# Fitting a minibinder to a helical face of a RadC-like JAB domain protein

This site asks a binder to cover helices that display leucine, isoleucine and aromatic side chains, with lysine, arginine and glutamate nearby. Greasy surfaces offer few hydrogen bonds to fix a partner in place, so the problem is largely one of shape.

The target is a RadC-like JAB domain-containing protein from an unclassified Candidatus Epulonipiscium. All structures and binding outcomes here are computed, not measured.

Target sequence: MEKKIVMALNSADKKIFFEPQFDDMPSGLKEELKAGIIKLTDQVKGIIVVSFNENGNLIIEHQDAFPDEINVDYVINEFLNSKTQLLKSLKIWYLIYKTKEGKLAREALLKPNRPVR

Starting binder, 94 residues: SKKKLRLLRAALLRIAGTTFLTALFEDEDDPDSSDVYFITWEVNADGTAEKQPLMAIRLDLDSDPADIIDVDDVEVSFDEVAAALRAVLDEEAQ

Predicted complex (target, then binder):
Amino acid sequence: MEKKIVMALNSADKKIFFEPQFDDMPSGLKEELKAGIIKLTDQVKGIIVVSFNENGNLIIEHQDAFPDEINVDYVINEFLNSKTQLLKSLKIWYLIYKTKEGKLAREALLKPNRPVR
Amino acid sequence: SKKKLRLLRAALLRIAGTTFLTALFEDEDDPDSSDVYFITWEVNADGTAEKQPLMAIRLDLDSDPADIIDVDDVEVSFDEVAAALRAVLDEEAQ
Repeated sequence: MEKKIVMALNSADKKIFFEPQFDDMPSGLKEELKAGIIKLTDQVKGIIVVSFNENGNLIIEHQDAFPDEINVDYVINEFLNSKTQLLKSLKIWYLIYKTKEGKLAREALLKPNRPVR
Repeated sequence: SKKKLRLLRAALLRIAGTTFLTALFEDEDDPDSSDVYFITWEVNADGTAEKQPLMAIRLDLDSDPADIIDVDDVEVSFDEVAAALRAVLDEEAQ
């Protein structure tokens, strides 16, 4: 359905393009994600695009016409399986901060019975 | 040292078959502060949460900017969290 690009990396020059709307990602999560995607380019050549889907799950796509896609998909899936905790943290951050559902949940918790100053 | 937080309220956040506990906290040592804290846990299939939270967000109620903070910079009573989780799960089942 609808995806939101969070970053793109060209394996040739290692230059990262990070979407401004995600600049508020916590630095620990951002650095771990960047480091992981940079390391992935040692195994996957071309342009790697990282997105959040509507449910806050990361989608990693390879935009290259050359390689056997089965092998690239395997490497990407092994990367994702090795980063389960990072992916959970990114999902929660996205759900709380970047979705309407997260905003509504935050607003609901804040409105009723707020502490009196 | 870690900032000690007191639980105020909690809610479930359910997306695509995954359940999270999102809870609101205040600074235990300064309850008059405009800062409040949202902390999020993954809820296991058996209805429990792990002690280590996934994320902590500080919100300044007066200015509305939210900051993501390191979960290791805050301290919460997990007994309060576990009790709140049981309460929201029981309320949902009714």

Each step mutates the binder and compares it with the template, the best design so far.

## Step 1: I15L and F38W

Introducing I15L and F38W lowers predicted affinity. Binder I15, on strand 1, rests against target L95, while F38, on strand 3, meets target R106, L109 and L110. The variant has no reliable placement, and the effects of the reshaped and enlarged side chains cannot be separated.

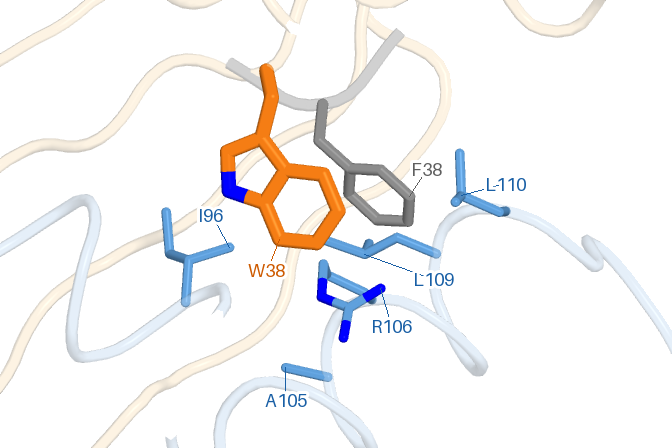
F38W near target I96, R106, L109 and L110, with the old side chain gray, the new one orange and target residues blue. Dashes in these pictures mark polar contacts in a single prediction; the text follows the consensus of the predictions, so the two can differ.

## Step 2: R9F and L24V

Were the binder to take on R9F and L24V, predicted binding would fall. Binder R9 touches target L109 and hydrogen-bonds to its backbone, and L24, on strand 2, covers target L109 and L110. Phenylalanine cannot donate that bond and valine has less reach. Either could matter, but the variant's placement is uncertain.

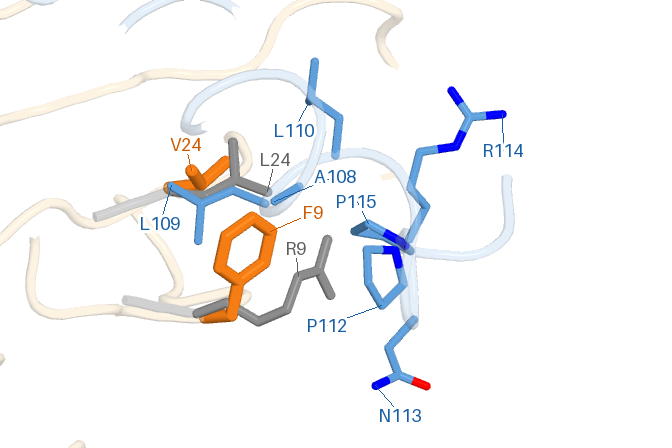
R9F and L24V, laid onto the earlier design's pose, near target L109, L110 and P112.

## Step 3: L54F

With L54F in place, the binder is expected to bind worse. Binder L54, on strand 4, lies against target I92. A rigid ring may fit poorly there, though no trustworthy pose emerges to confirm it.

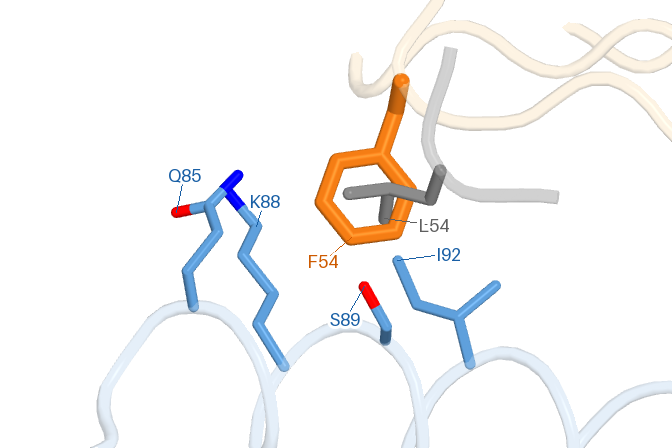
L54F near target K88, S89 and I92.

## Step 4: M55W

M55W undermines the modelled interaction. The binder's flexible M55 sits against target I92 and W93. Tryptophan may be too bulky for that space, but its contacts are unresolved.

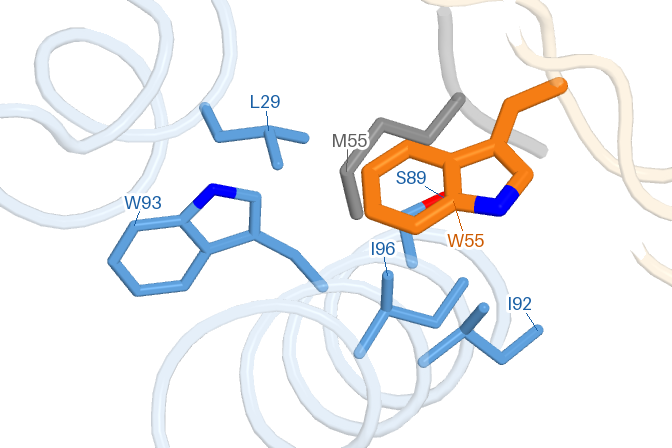
M55W near target S89, I92 and W93.

## Step 5: F38W and L61Y

Introducing F38W and L61Y reduces predicted affinity. The larger ring again replaces the one facing target R106, L109 and L110, while binder L61, in a loop, only grazes target L110. No dependable complex results. Both losing pairs containing F38W make it suspect, without isolating it.

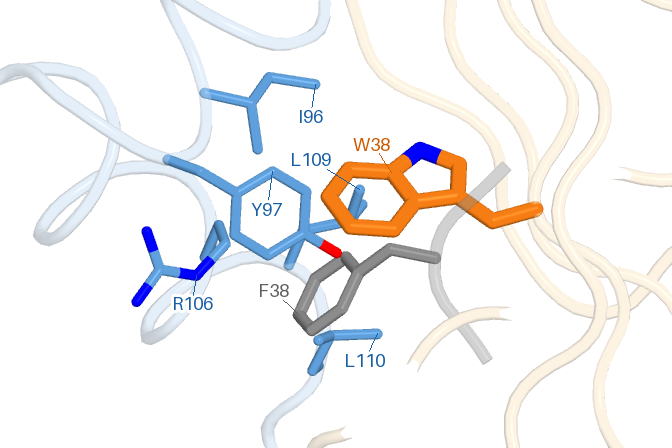
F38W near target Y97, R106, L109 and L110.

## Step 6: F38Y

If the binder took on F38Y, it would be expected to lose affinity. Tyrosine adds just a hydroxyl to the ring beside target L109 and L110, yet the placement becomes uncertain. The site may dislike extra length or a buried polar group.

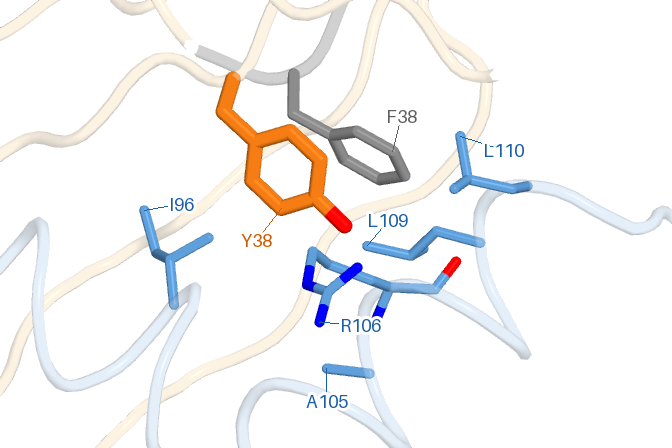
F38Y near target I96, L109 and L110.

## Step 7: R9I

With R9I, the binder plausibly binds worse, according to the prediction. Isoleucine cannot replace arginine's hydrogen bond to the target L109 backbone, and the model finds no convincing arrangement. Since phenylalanine also lacks a donor, losing that bond could explain step 2 as well.

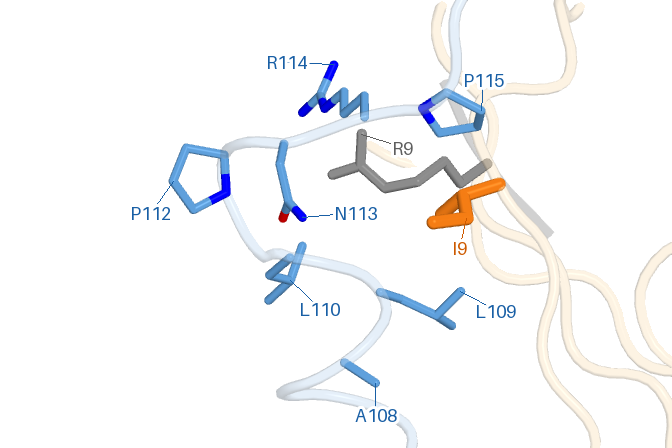
R9I near target A108, L109 and P112.

## Step 8: T40V and I68V

Together, T40V and I68V weaken the computed interaction. Binder T40, on strand 3, contacts target I92, and I68, in a loop, contacts target P26. One mutation swaps a hydroxyl for a methyl and the other removes a carbon. The variant docks too uncertainly to tell which matters.

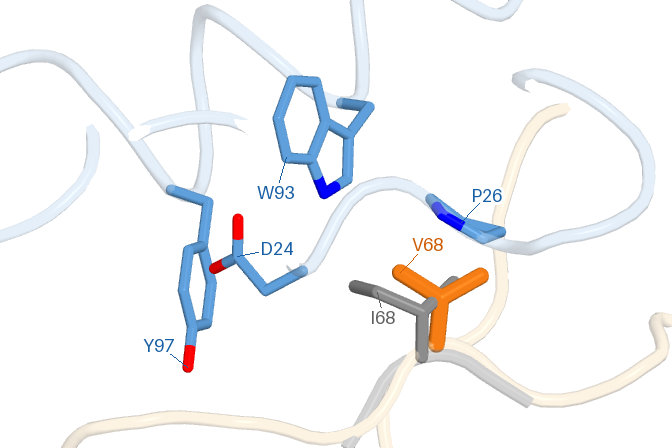
I68V, laid onto the earlier design's pose, near target P26, W93 and Y97.

## Step 9: E26T

Introducing E26T decreases predicted affinity. Binder E26, on strand 2, has no consistent target contact and the variant has no reliable pose, so contacts do not explain this loss.

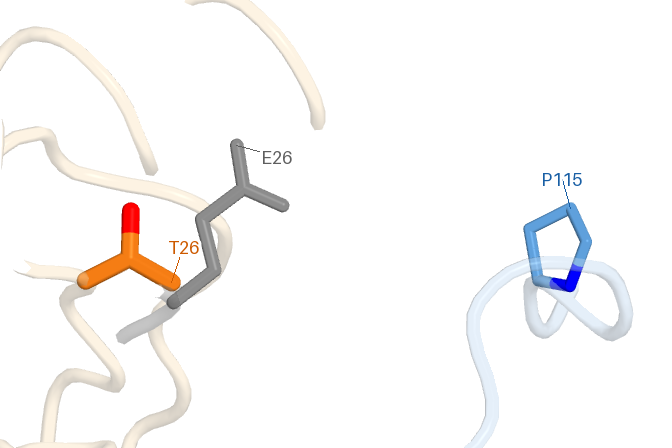
E26T near target P115.

## Step 10: I15V

Giving the binder I15V improves predicted binding. Valine keeps the contact with target L95 and adds one with target E101, while binder A16 now reaches L95 too. The smaller side chain may let this end of the strand settle closer. I15V joins the template.

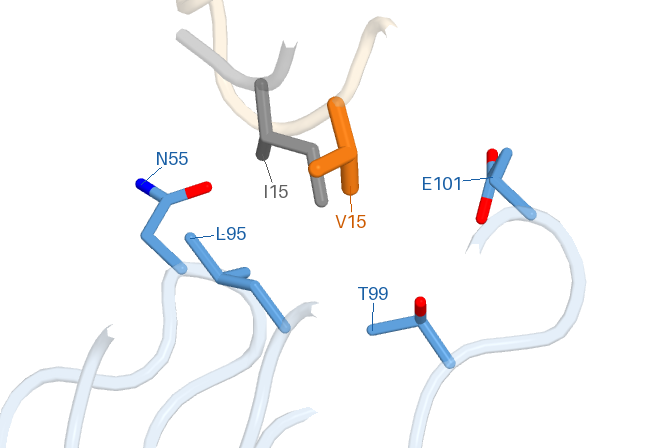
I15V near target L95, T99 and E101.

## Step 11: S33D and L61E

With S33D and L61E in place, expected binding is about the same. In the template, the backbone of binder S33 hydrogen-bonds to target R114, and binder L61 leans on that arginine. Acids might seem natural partners for it, but neither new loop residue holds a lasting contact. The template stays as it is.

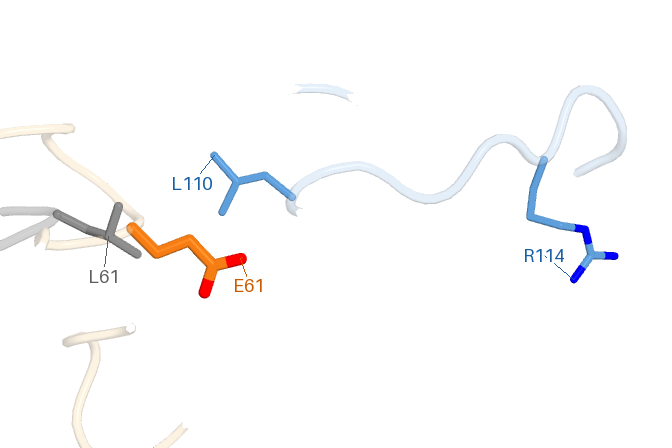
L61E near target L110 and R114.

## Step 12: A11V

A11V impairs the modelled interaction. On binder strand 1, both alanine and valine touch target L109. Valine gains no new partner, and its branch may crowd a spot that a methyl already fills.

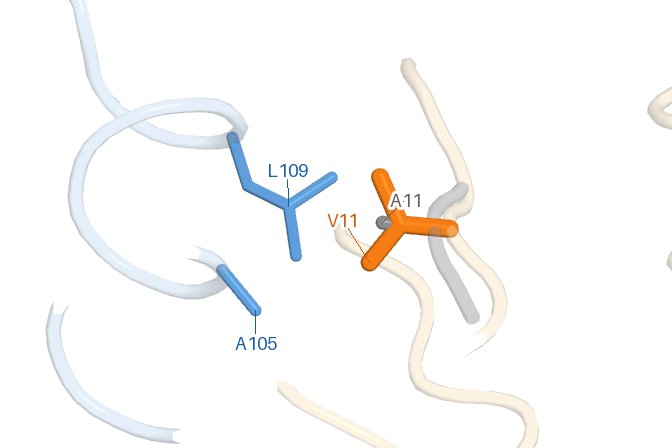
A11V near target A105 and L109.

## Step 13: V36I

Introducing V36I sharply lowers predicted affinity. Binder V36, on strand 3, only brushes target L110 and R114, and the variant cannot be placed reliably. Such light contacts do not explain so large a loss from one added carbon.

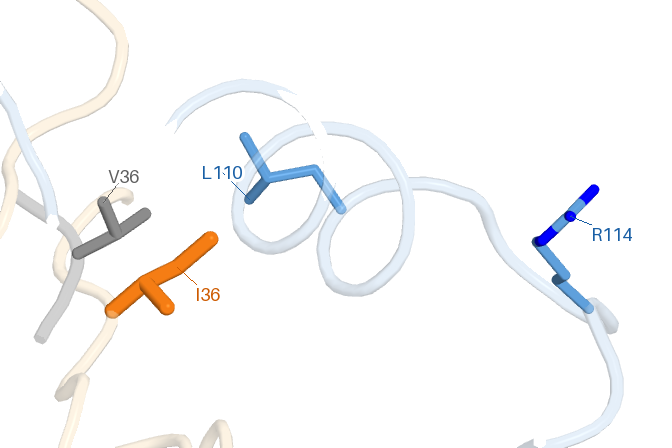
V36I near target L110 and R114.

## Step 14: T40V

Were the binder to take on T40V alone, predicted binding would improve greatly. Binder T40 lies against target I96 in this template. Valine only skims target I92 and I96, while binder M55 loses target W93 and binder I57 loses target Y97. The gain therefore probably reflects removing a hydroxyl from greasy surroundings rather than extra packing.

T40V is carried forward. Step 8 included I68V and lacked I15V, and either difference could account for its opposite result.

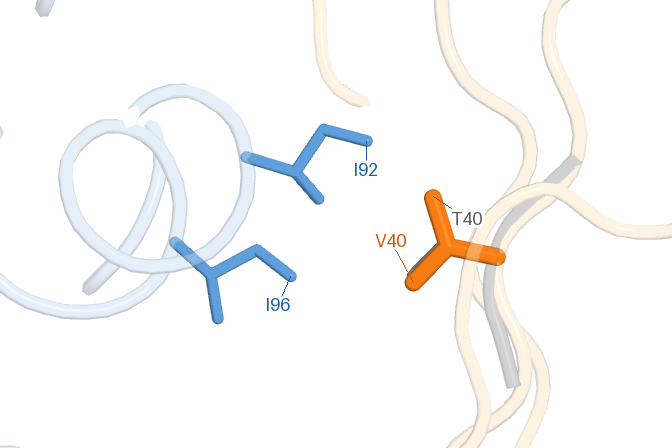
T40V near target I92 and I96.

## Step 15: V15W

With V15W, the binder is expected to bind far worse. Binder V15 nestles among target L95, T99 and E101, whereas the tryptophan variant has no dependable pose. Valine's advantage over both isoleucine and tryptophan suggests limited room.

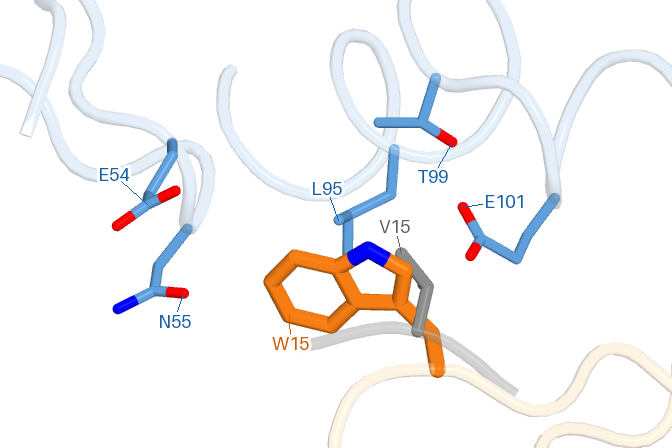
V15W near target N55, L95, T99 and E101.

## Step 16: F38M

F38M reinforces the computed interaction. Phenylalanine meets target R106, L109 and L110, while methionine keeps L109 and trades the others for target I96 and Y97. A slim, flexible, nonpolar chain may follow this surface better than any ring tried here. F38M enters the template.

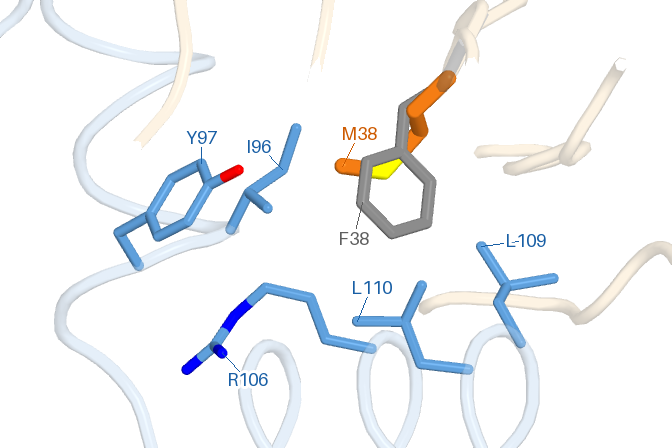
F38M near target I96, Y97, L109 and L110.

## Step 17: T22L and I57F

Introducing T22L and I57F increases predicted affinity. On strand 2, binder T22 only grazes target A105 and L109, whereas leucine settles against target I96 and L109. On strand 4, binder I57 skims target I96 and Y97, whereas phenylalanine engages target W93. Both plausibly improve nonpolar packing, though neither is tested alone. Both are kept.

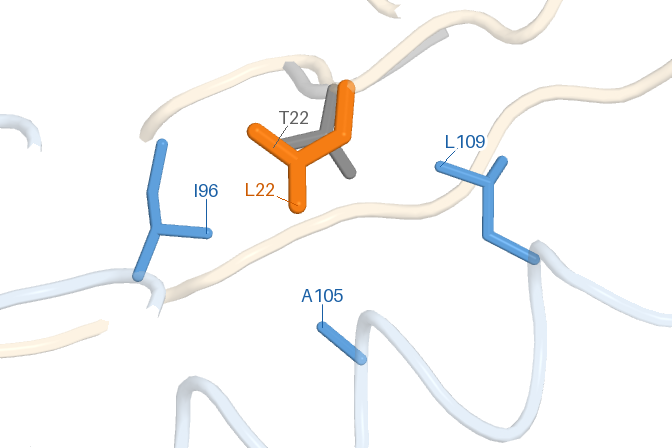
T22L near target I96, A105 and L109.

## What this target wants

The best design carries I15V, T22L, F38M, T40V and I57F. It has a confidently modelled interface and is predicted to bind far better than the start.

Final sequence: SKKKLRLLRAALLRVAGTTFLLALFEDEDDPDSSDVYMIVWEVNADGTAEKQPLMAFRLDLDSDPADIIDVDDVEVSFDEVAAALRAVLDEEAQ

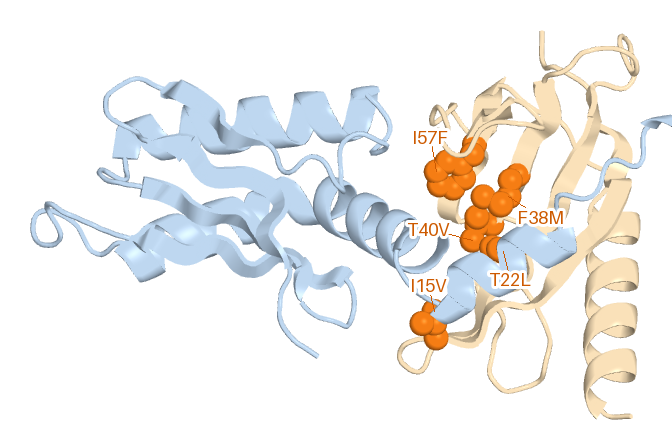
The final complex, with the target pale blue, the binder pale orange and side chains that differ from the start shown as orange spheres.

The predictions favor a nonpolar sheet laid across target I92, W93, L95, I96 and L109. At its center, they favor binder V40 and flexible M38 against target I96, along with the L22 and F57 pair, which reaches target I96, L109 and W93. Binder L13, F20, L24, L54 and M55 complete the greasy face, and I68 covers target P26 and L29.

At the edges, the predictions favor small side chains at binder positions 11 and 15, and R9 for its hydrogen bond to the target L109 backbone. They also favor retaining binder E26 and V36, for reasons the contacts leave unclear.

They disfavor a hydroxyl at binder position 38 or 40, bulky rings at 15, 54 and 55, and extra branching at 11. Adding acids near target R114 brings no predicted benefit.